# What does a minibinder need against a Mycobacteriaceae secretion protein?

The target is a secretion protein from Mycobacteriaceae, possibly one domain of it.

Target sequence: MTIQYDHGAVNDLGSGVGQQAAMLTDHHQTIKAATDQIGGFFQGQAHQAFYEAQTQMLQGFEELIETVMQHGQTIHSVNASAHATDASSTNFFV

Starting minibinder: ESLEEKFEKQLLAFREAILENILKPEVLKNPEFKEQITIIITSMKAAKELAETIEDPETREIVIKAFSIAINFFEDMLKEIEEKEANQ

Predicted structure:
Amino acid sequence: MTIQYDHGAVNDLGSGVGQQAAMLTDHHQTIKAATDQIGGFFQGQAHQAFYEAQTQMLQGFEELIETVMQHGQTIHSVNASAHATDASSTNFFV
Amino acid sequence: ESLEEKFEKQLLAFREAILENILKPEVLKNPEFKEQITIIITSMKAAKELAETIEDPETREIVIKAFSIAINFFEDMLKEIEEKEANQ
């Protein structure tokens, strides 16, 4: 089927990926605000330990968002020239 | 180390930091604490639903798994708080 993109025939419309990343960023901000409020209930050394753990968790969320942005663009380019082109359709039933 | 494995470790550390303190009597008396956990769970569930629309299947699977792990951690945490409240 048409699933072997010719070399260079890549759909480079990233608007869906950009919108998804922006909406995930809104959730990241919501989760940050909620965890900031939780930190306000702790005091002393517990407060410090909480903020260190909060920072690590929020960085992990941020990396997930960056992966969405990076891999969305990469997949459109790579899918045109990579292993998936051996199949008769662009989407494997995986 | 995969991205979702790294995120799981960060969530475990975060959960441990919260659990050690949320089981203290002075924290358990504050209903706002449970409200913030509920906000986190709701936001994580919405993010997971959004992630289901990601076109790249590998990225979609990684992100959904990461949010599923996070949802489970915060739901378990809420359950522990509710169990402690029931036991006084």

Every structure here, and every verdict on binding, is a computer prediction rather than a laboratory measurement.

## 1. K9R and M44S

This candidate makes two swaps in the binder, K9R on helix 1 and M44S on helix 3, and is predicted to bind far worse than the starting design. The starting design stays the current lead. Residue 9 has no steady contact with the target as K or as R, so it offers little explanation. M44 lies against the target's I31 and F61; S44 keeps only a faint touch on I31. The likelier reason is that a short, polar side chain can't replace M's greasy reach, though the two swaps aren't tested apart.

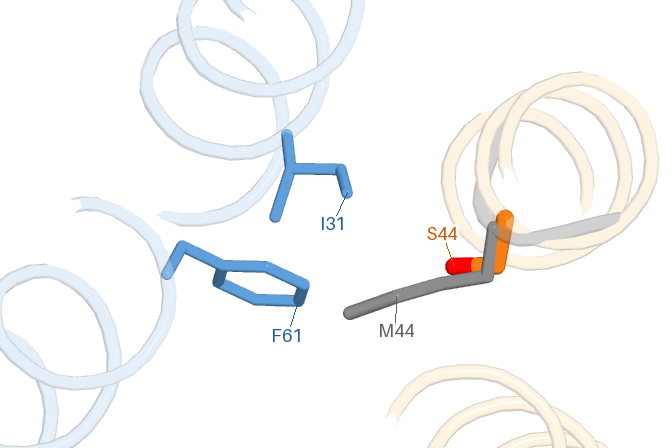
M44S in close-up, with the old side chain gray, the new one orange and the target's I31 and F61 blue. Dashes in these pictures mark polar contacts in a single prediction; the discussion ignores those that don't recur across predictions.

## 2. Q36D and I37K

Both swaps sit on the binder's helix 3, and together they send computed binding down by a wide margin. The current lead is unchanged. In it, Q36 rests on the target's A34, Q37 and I38, while I37 only grazes I38. The model finds no reliable placement for the new version, so its contacts can't be read. A plausible reason is that both swaps bring charge to a spot next to nonpolar A34 and I38.

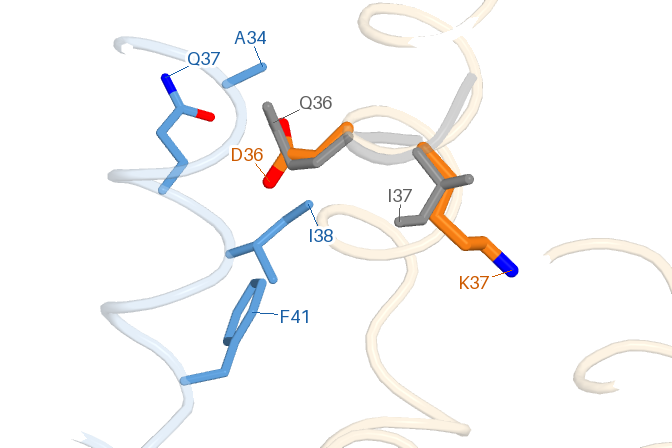
Q36D and I37K in close-up, with the target's A34, Q37, I38 and F41.

## 3. A13E, Q36K and D56S

With A13E on helix 1, Q36K on helix 3 and D56S in a loop, this candidate is expected to be a much weaker binder than the current lead, which carries on as before. A13 and D56 make only marginal contact, with the target's A53 and H71 respectively. Q36 is the better-buried of the three, against A34, Q37 and I38. Once more the predicted complex is too uncertain to show what replaces those contacts. K36 has the opposite charge to D36, so charge of either sign may be unwelcome here, but A13E adds a charge too and could share the blame.

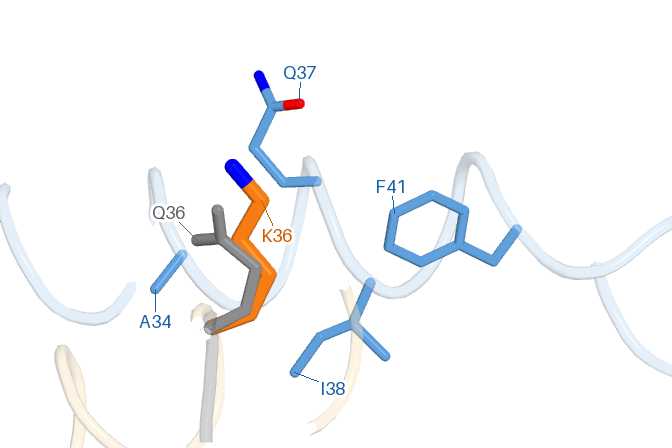
Q36K laid onto the earlier design's pose, with the target's A34, Q37, I38 and F41.

## 4. Q10K and A17V

Two helix 1 swaps, Q10K and A17V, make a candidate that scores above the current lead, a plain gain. It becomes the new lead, so K10 and V17 are carried forward. Q10 touches the target's Q56 and hydrogen-bonds to its backbone. K10 still touches Q56 but trades that bond for a salt bridge with E63. A17 only brushes A49 and A53, whereas V17 sits firmly on A49 and F50. The gain fits a positive charge meeting a negative one, plus a larger nonpolar side chain on a nonpolar patch; how much each contributes is unknown.

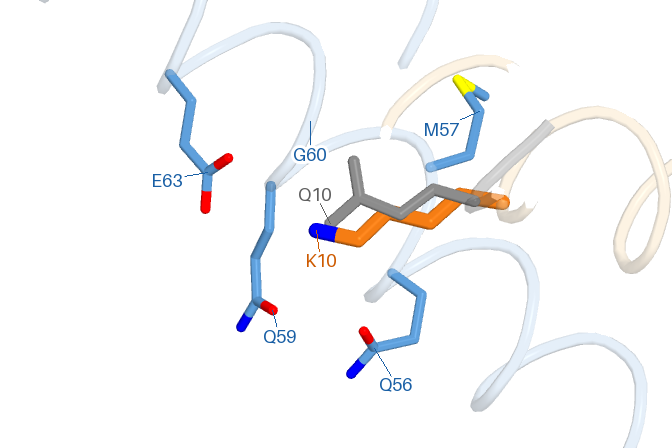
Q10K in close-up, with the target's Q56, M57, Q59, G60 and E63.

## 5. L3Y, I22M and F67L

Here L3Y changes helix 1, I22M a loop and F67L helix 4, and the trio is predicted to be strongly harmful. The lead with K10 and V17 stands. Y3's side chain gains a hydrogen bond to the backbone of the target's G60 and stays on E63 and L64, but loses T67. M22 has only a loose hold on F42, where I22 covers F41 and F42. L67 keeps F61 and L64 but no longer reaches L24, perhaps because L is smaller than F. Nearby, F7 also lets go of M57 and L64. One new hydrogen bond apparently doesn't repay that much lost nonpolar contact.

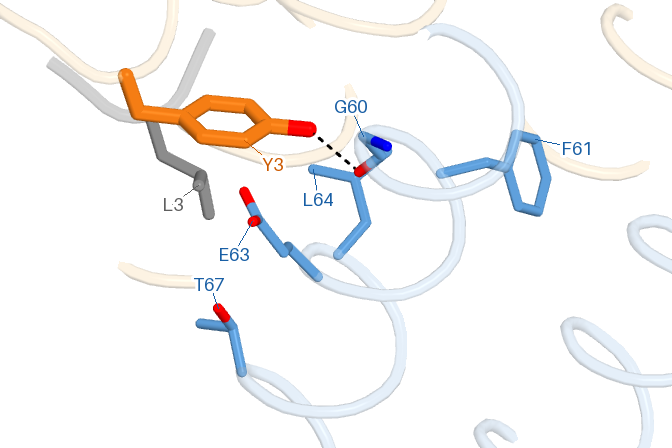
L3Y in close-up, with the target's G60, F61, E63, L64 and T67.

## 6. K10F, I22T and V63I

This candidate puts F at position 10 on helix 1, T at loop position 22 and I at position 63 on helix 4. Its computed binding goes down sharply, and the current lead keeps its place. The whole binder shifts on the target. F10 now covers T35, F50, A53, Q54 and M57, but the salt bridge from K10 to E63 is gone. T22 makes no steady contact, while I63 gains L64. F10's broad new contact evidently isn't enough; losing the charge pair may be part of the cost, though three swaps and a moved pose blur the reading.

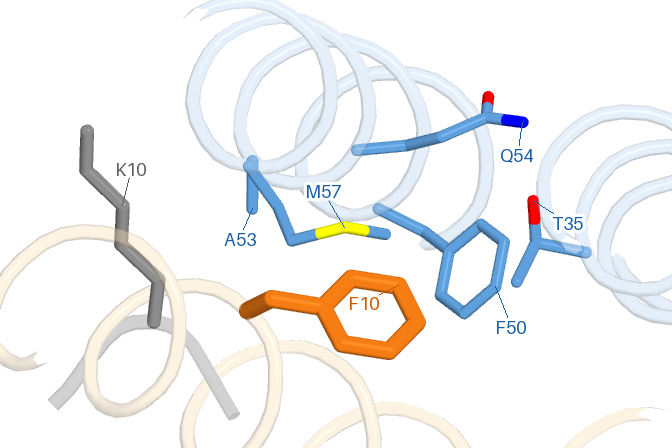
K10F with the old binder laid onto the new pose, and the target's T35, F50, A53, Q54 and M57.

## 7. K10F and Q36R

K10F returns, now beside Q36R on helix 3, and the pair scores far below the current lead, which is kept. In the lead, K10 pairs with the target's E63 and touches Q56, and Q36 covers A34, Q37 and I38. The prediction doesn't settle on a trustworthy complex, so neither new side chain can be described at the interface. The result is consistent with E63 favoring a positive partner at position 10 and with charge being awkward at 36, but it can't separate the two.

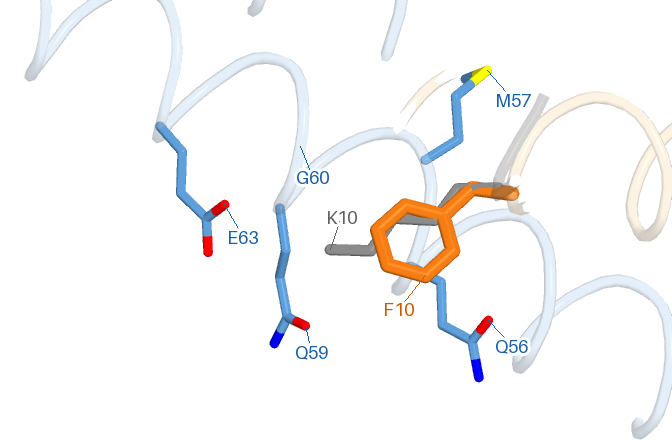
K10F in close-up, with the target's Q56, M57, Q59, G60 and E63.

## 8. F7W, Q36M and D56E

F7W on helix 1, Q36M on helix 3 and D56E in a loop are together predicted to be harmless: this candidate scores level with the current lead and doesn't replace it. W7 keeps all of F7's neighbors on the target, M57, G60, F61 and L64. M36 likewise keeps A34, Q37 and I38. E56 moves from a light touch on H71 to contact with G72, while T59 loses V68. A likely reason for the tie is that W is aromatic like F and M is uncharged like Q, so both main contact patches survive.

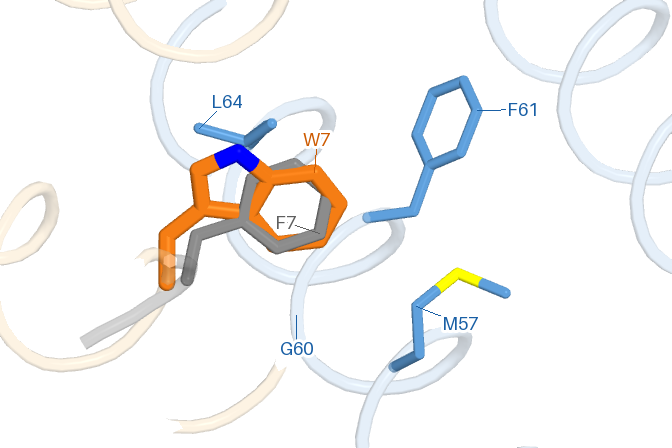
F7W in close-up, with the target's M57, G60, F61 and L64.

## 9. F7A, I22W and A46Q

The same helix 1 position now becomes A, alongside I22W in the loop and A46Q on helix 3, and this candidate is expected to be a far weaker binder. The lead doesn't change. A7 has no steady contact, so M57, G60, F61 and L64 all lose their aromatic partner. W22 holds F42 but not F41, and Q46 gains H27. The salt bridge between K10 and E63 also disappears. The simplest inference is that A is too small to fill F7's place, though the other swaps may contribute.

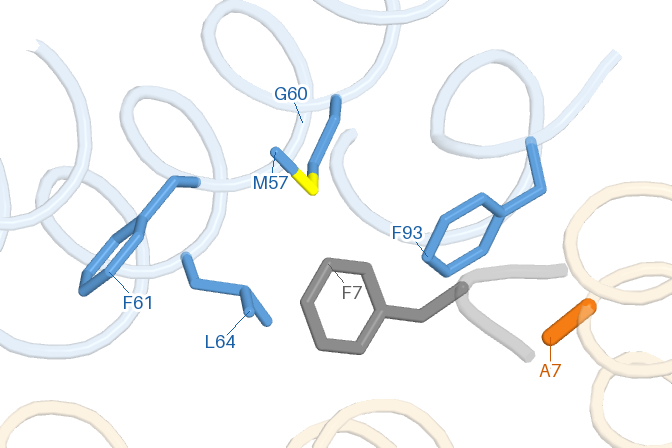
F7A in close-up, with the target's M57, G60, F61, L64 and F93.

## 10. N30M, F33L and I54H

With loop swaps N30M and I54H and helix 3 swap F33L, computed binding drops a long way below the current lead, which remains in place. Yet the listed contacts look mostly intact. M30 still meets the target's F41, and L33 still meets I38 and F41. H54 sits on V68 but gives up I54's light touch on Q20. Nearby, T53's backbone loses its hydrogen bond to Q20, and L50 loses contact with Q20. Those losses are modest, and the contacts don't fully explain so large a fall.

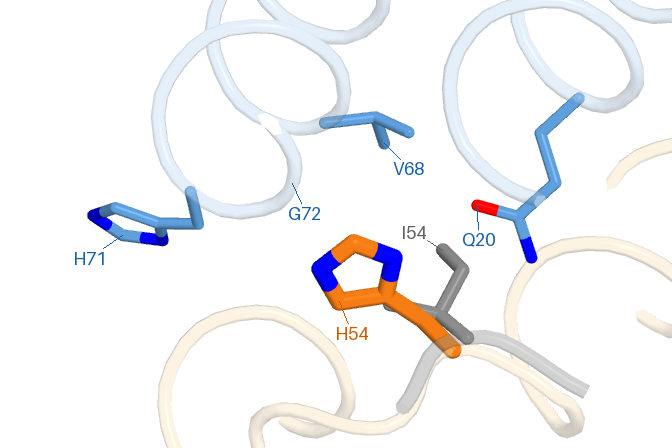
I54H in close-up, with the target's Q20, V68, H71 and G72.

## 11. L11M and I54T

L11M on helix 1 and I54T in the loop make a candidate that is predicted to bind worse than the current lead, plainly but not drastically. The lead is retained. Both swaps gain something: M11 makes firmer contact with M57, and T54 hydrogen-bonds to Q20. Against that, F7 loses M57 and I39 loses A34. An inference is that M11 competes with F7 for M57, but the contacts don't settle which swap costs more.

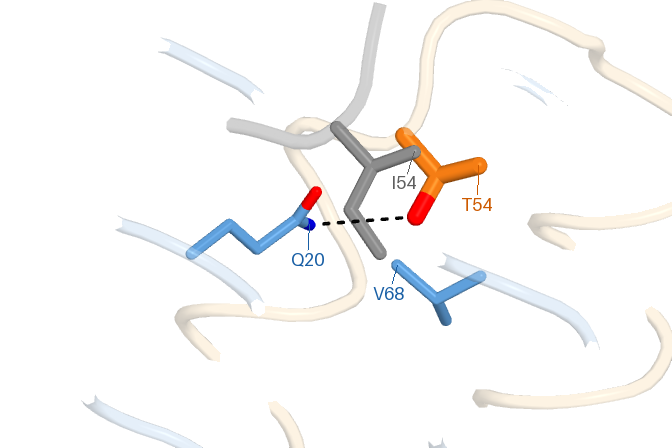
I54T in close-up, with the target's Q20 and V68.

## 12. E32D, Q36R and I40Y

All three swaps lie on helix 3, and the candidate is predicted to be far worse than the current lead, which goes forward untouched. E32 has slight contact with the target's Q37 and F41, Q36 covers A34, Q37 and I38, and I40 sits on A34 and T35. The model gives no dependable arrangement for the changed side chains. Charge at 36 again accompanies a large loss, but Y40's bulk and polar hydroxyl could matter just as much.

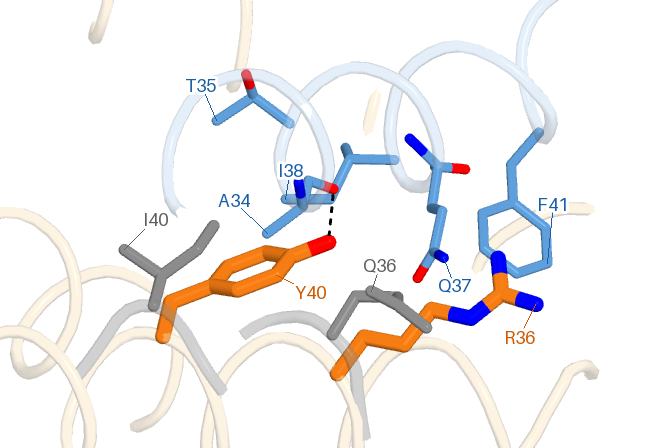
I40Y and Q36R in close-up, with the target's A34, T35, Q37, I38 and F41.

## 13. F14T, V17S and Q36M

F14T and V17S change helix 1 and Q36M changes helix 3; the result scores far below the current lead, which holds. F14 covers a broad patch of T35, F50, A53, Q54 and M57, and V17 sits beside it on A49 and F50. No confident complex emerges to show the replacements. Since M36 also appears in the candidate that ties, the stronger suspicion falls on the two helix 1 swaps, which put small, polar side chains where nonpolar ones sit.

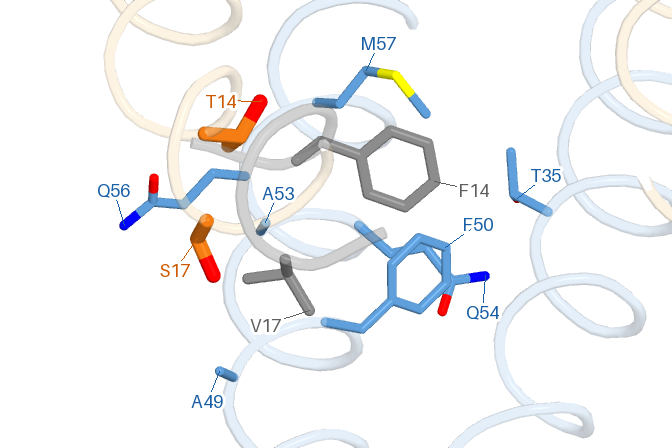
F14T and V17S in close-up, with the target's T35, A49, F50, A53, Q54, Q56 and M57.

## 14. F14W and N21Q

Position 14 now turns to W, with N21Q further along helix 1, and the candidate is expected to bind much worse. The current lead survives. W14 keeps A53, Q54 and M57 but loses T35 and F50, while Q21 keeps F42 and adds A46. F7 also loses M57, and M44 loses F61. W may simply be too large for the place F14 fills, although N21Q isn't tested alone.

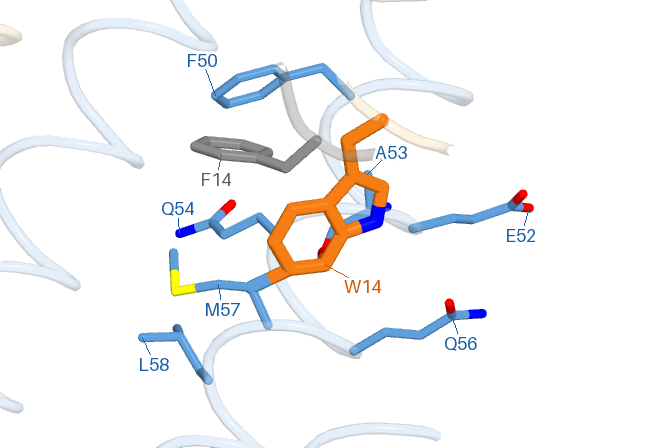
F14W in close-up, with the target's F50, E52, A53, Q54, Q56, M57 and L58.

## 15. N30S, S43E and L50I

This candidate combines N30S in a loop with S43E and L50I on helix 3, and it is predicted to bind better than the current lead. It takes over, so S30, E43 and I50 join K10 and V17. S30 still meets F41, and I50 keeps Q20, M23 and L24. E43 keeps the hydrogen bond to H27 and the contact with I31, and adds T30. E's longer, acidic side chain may suit H27, but the three swaps share the credit.

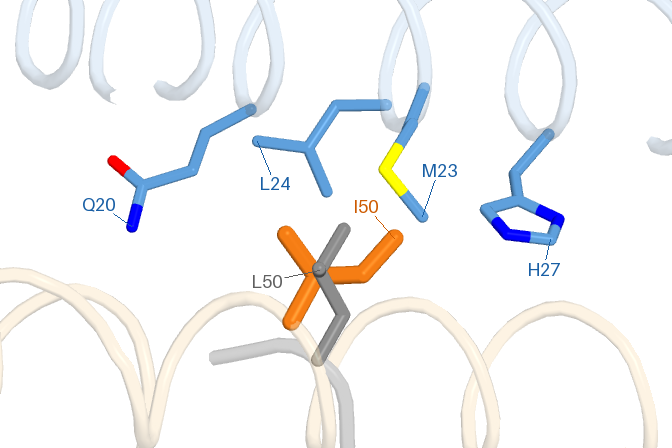
L50I in close-up, with the target's Q20, M23, L24 and H27.

## 16. K6R and V27I

K6R on helix 1 and V27I on helix 2 leave computed binding about where it is, so the current lead stays. R6 gains a salt bridge with E63, where K6 has no steady contact; I27 stays on F41, as V27 does. Because K10 already pairs with E63 in the lead, a second positive charge may add little.

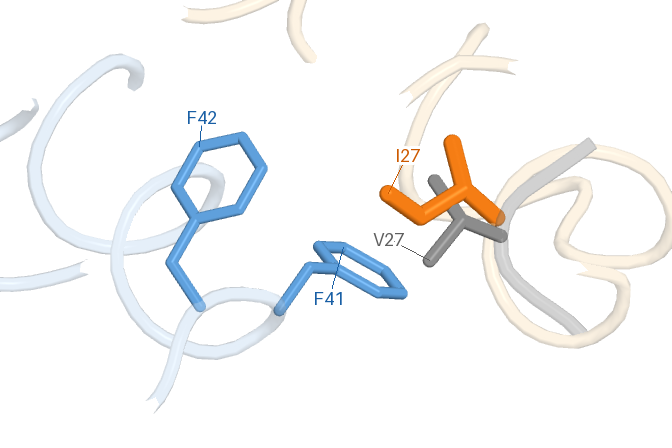
V27I in close-up, with the target's F41 and F42.

The overall best is therefore the candidate with N30S, S43E and L50I, built on Q10K and A17V. It is predicted to bind far better than the starting design.

Final minibinder: ESLEEKFEKKLLAFREVILENILKPEVLKSPEFKEQITIIITEMKAAKEIAETIEDPETREIVIKAFSIAINFFEDMLKEIEEKEANQ

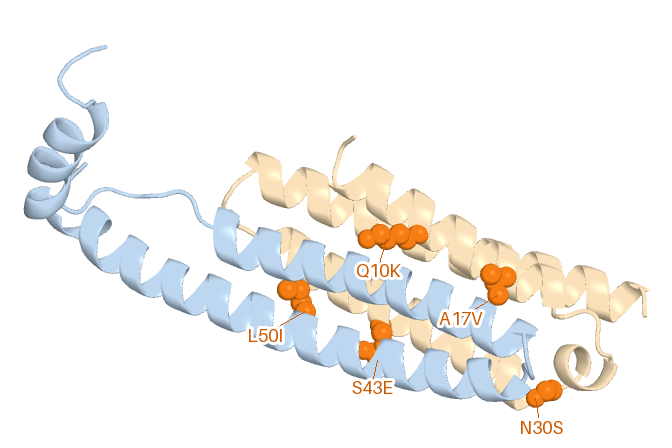
The whole final complex, with the target pale blue, the binder pale orange and the side chains that differ from the start shown as orange spheres.

## What this target wants from a binder

The predictions favor a nonpolar helix 1 face with one well-placed positive charge. Position 7 wants a large aromatic: F and W both serve, while A accompanies a large loss. Position 14 seems more exacting, since F is kept and both T and W come with large losses. K10 suits the target's E63, and F there fares badly twice, always in company. V17 sits well on A49 and F50.

On helix 3, position 36 should stay uncharged beside A34 and I38: D, K and R all appear only in much weaker candidates, while M is tolerated once. M44 looks worth keeping against I31 and F61, I50 suits Q20, M23 and L24, and E43 suits H27 and its neighbors. At the far end, I54 near V68 has no better substitute here, as H and T both come with losses, and F67 is safer than L.

Above all, avoid trading broad nonpolar contact for a single new hydrogen bond. Most swaps are tested in groups, so these are leanings of the predictions, not proven rules.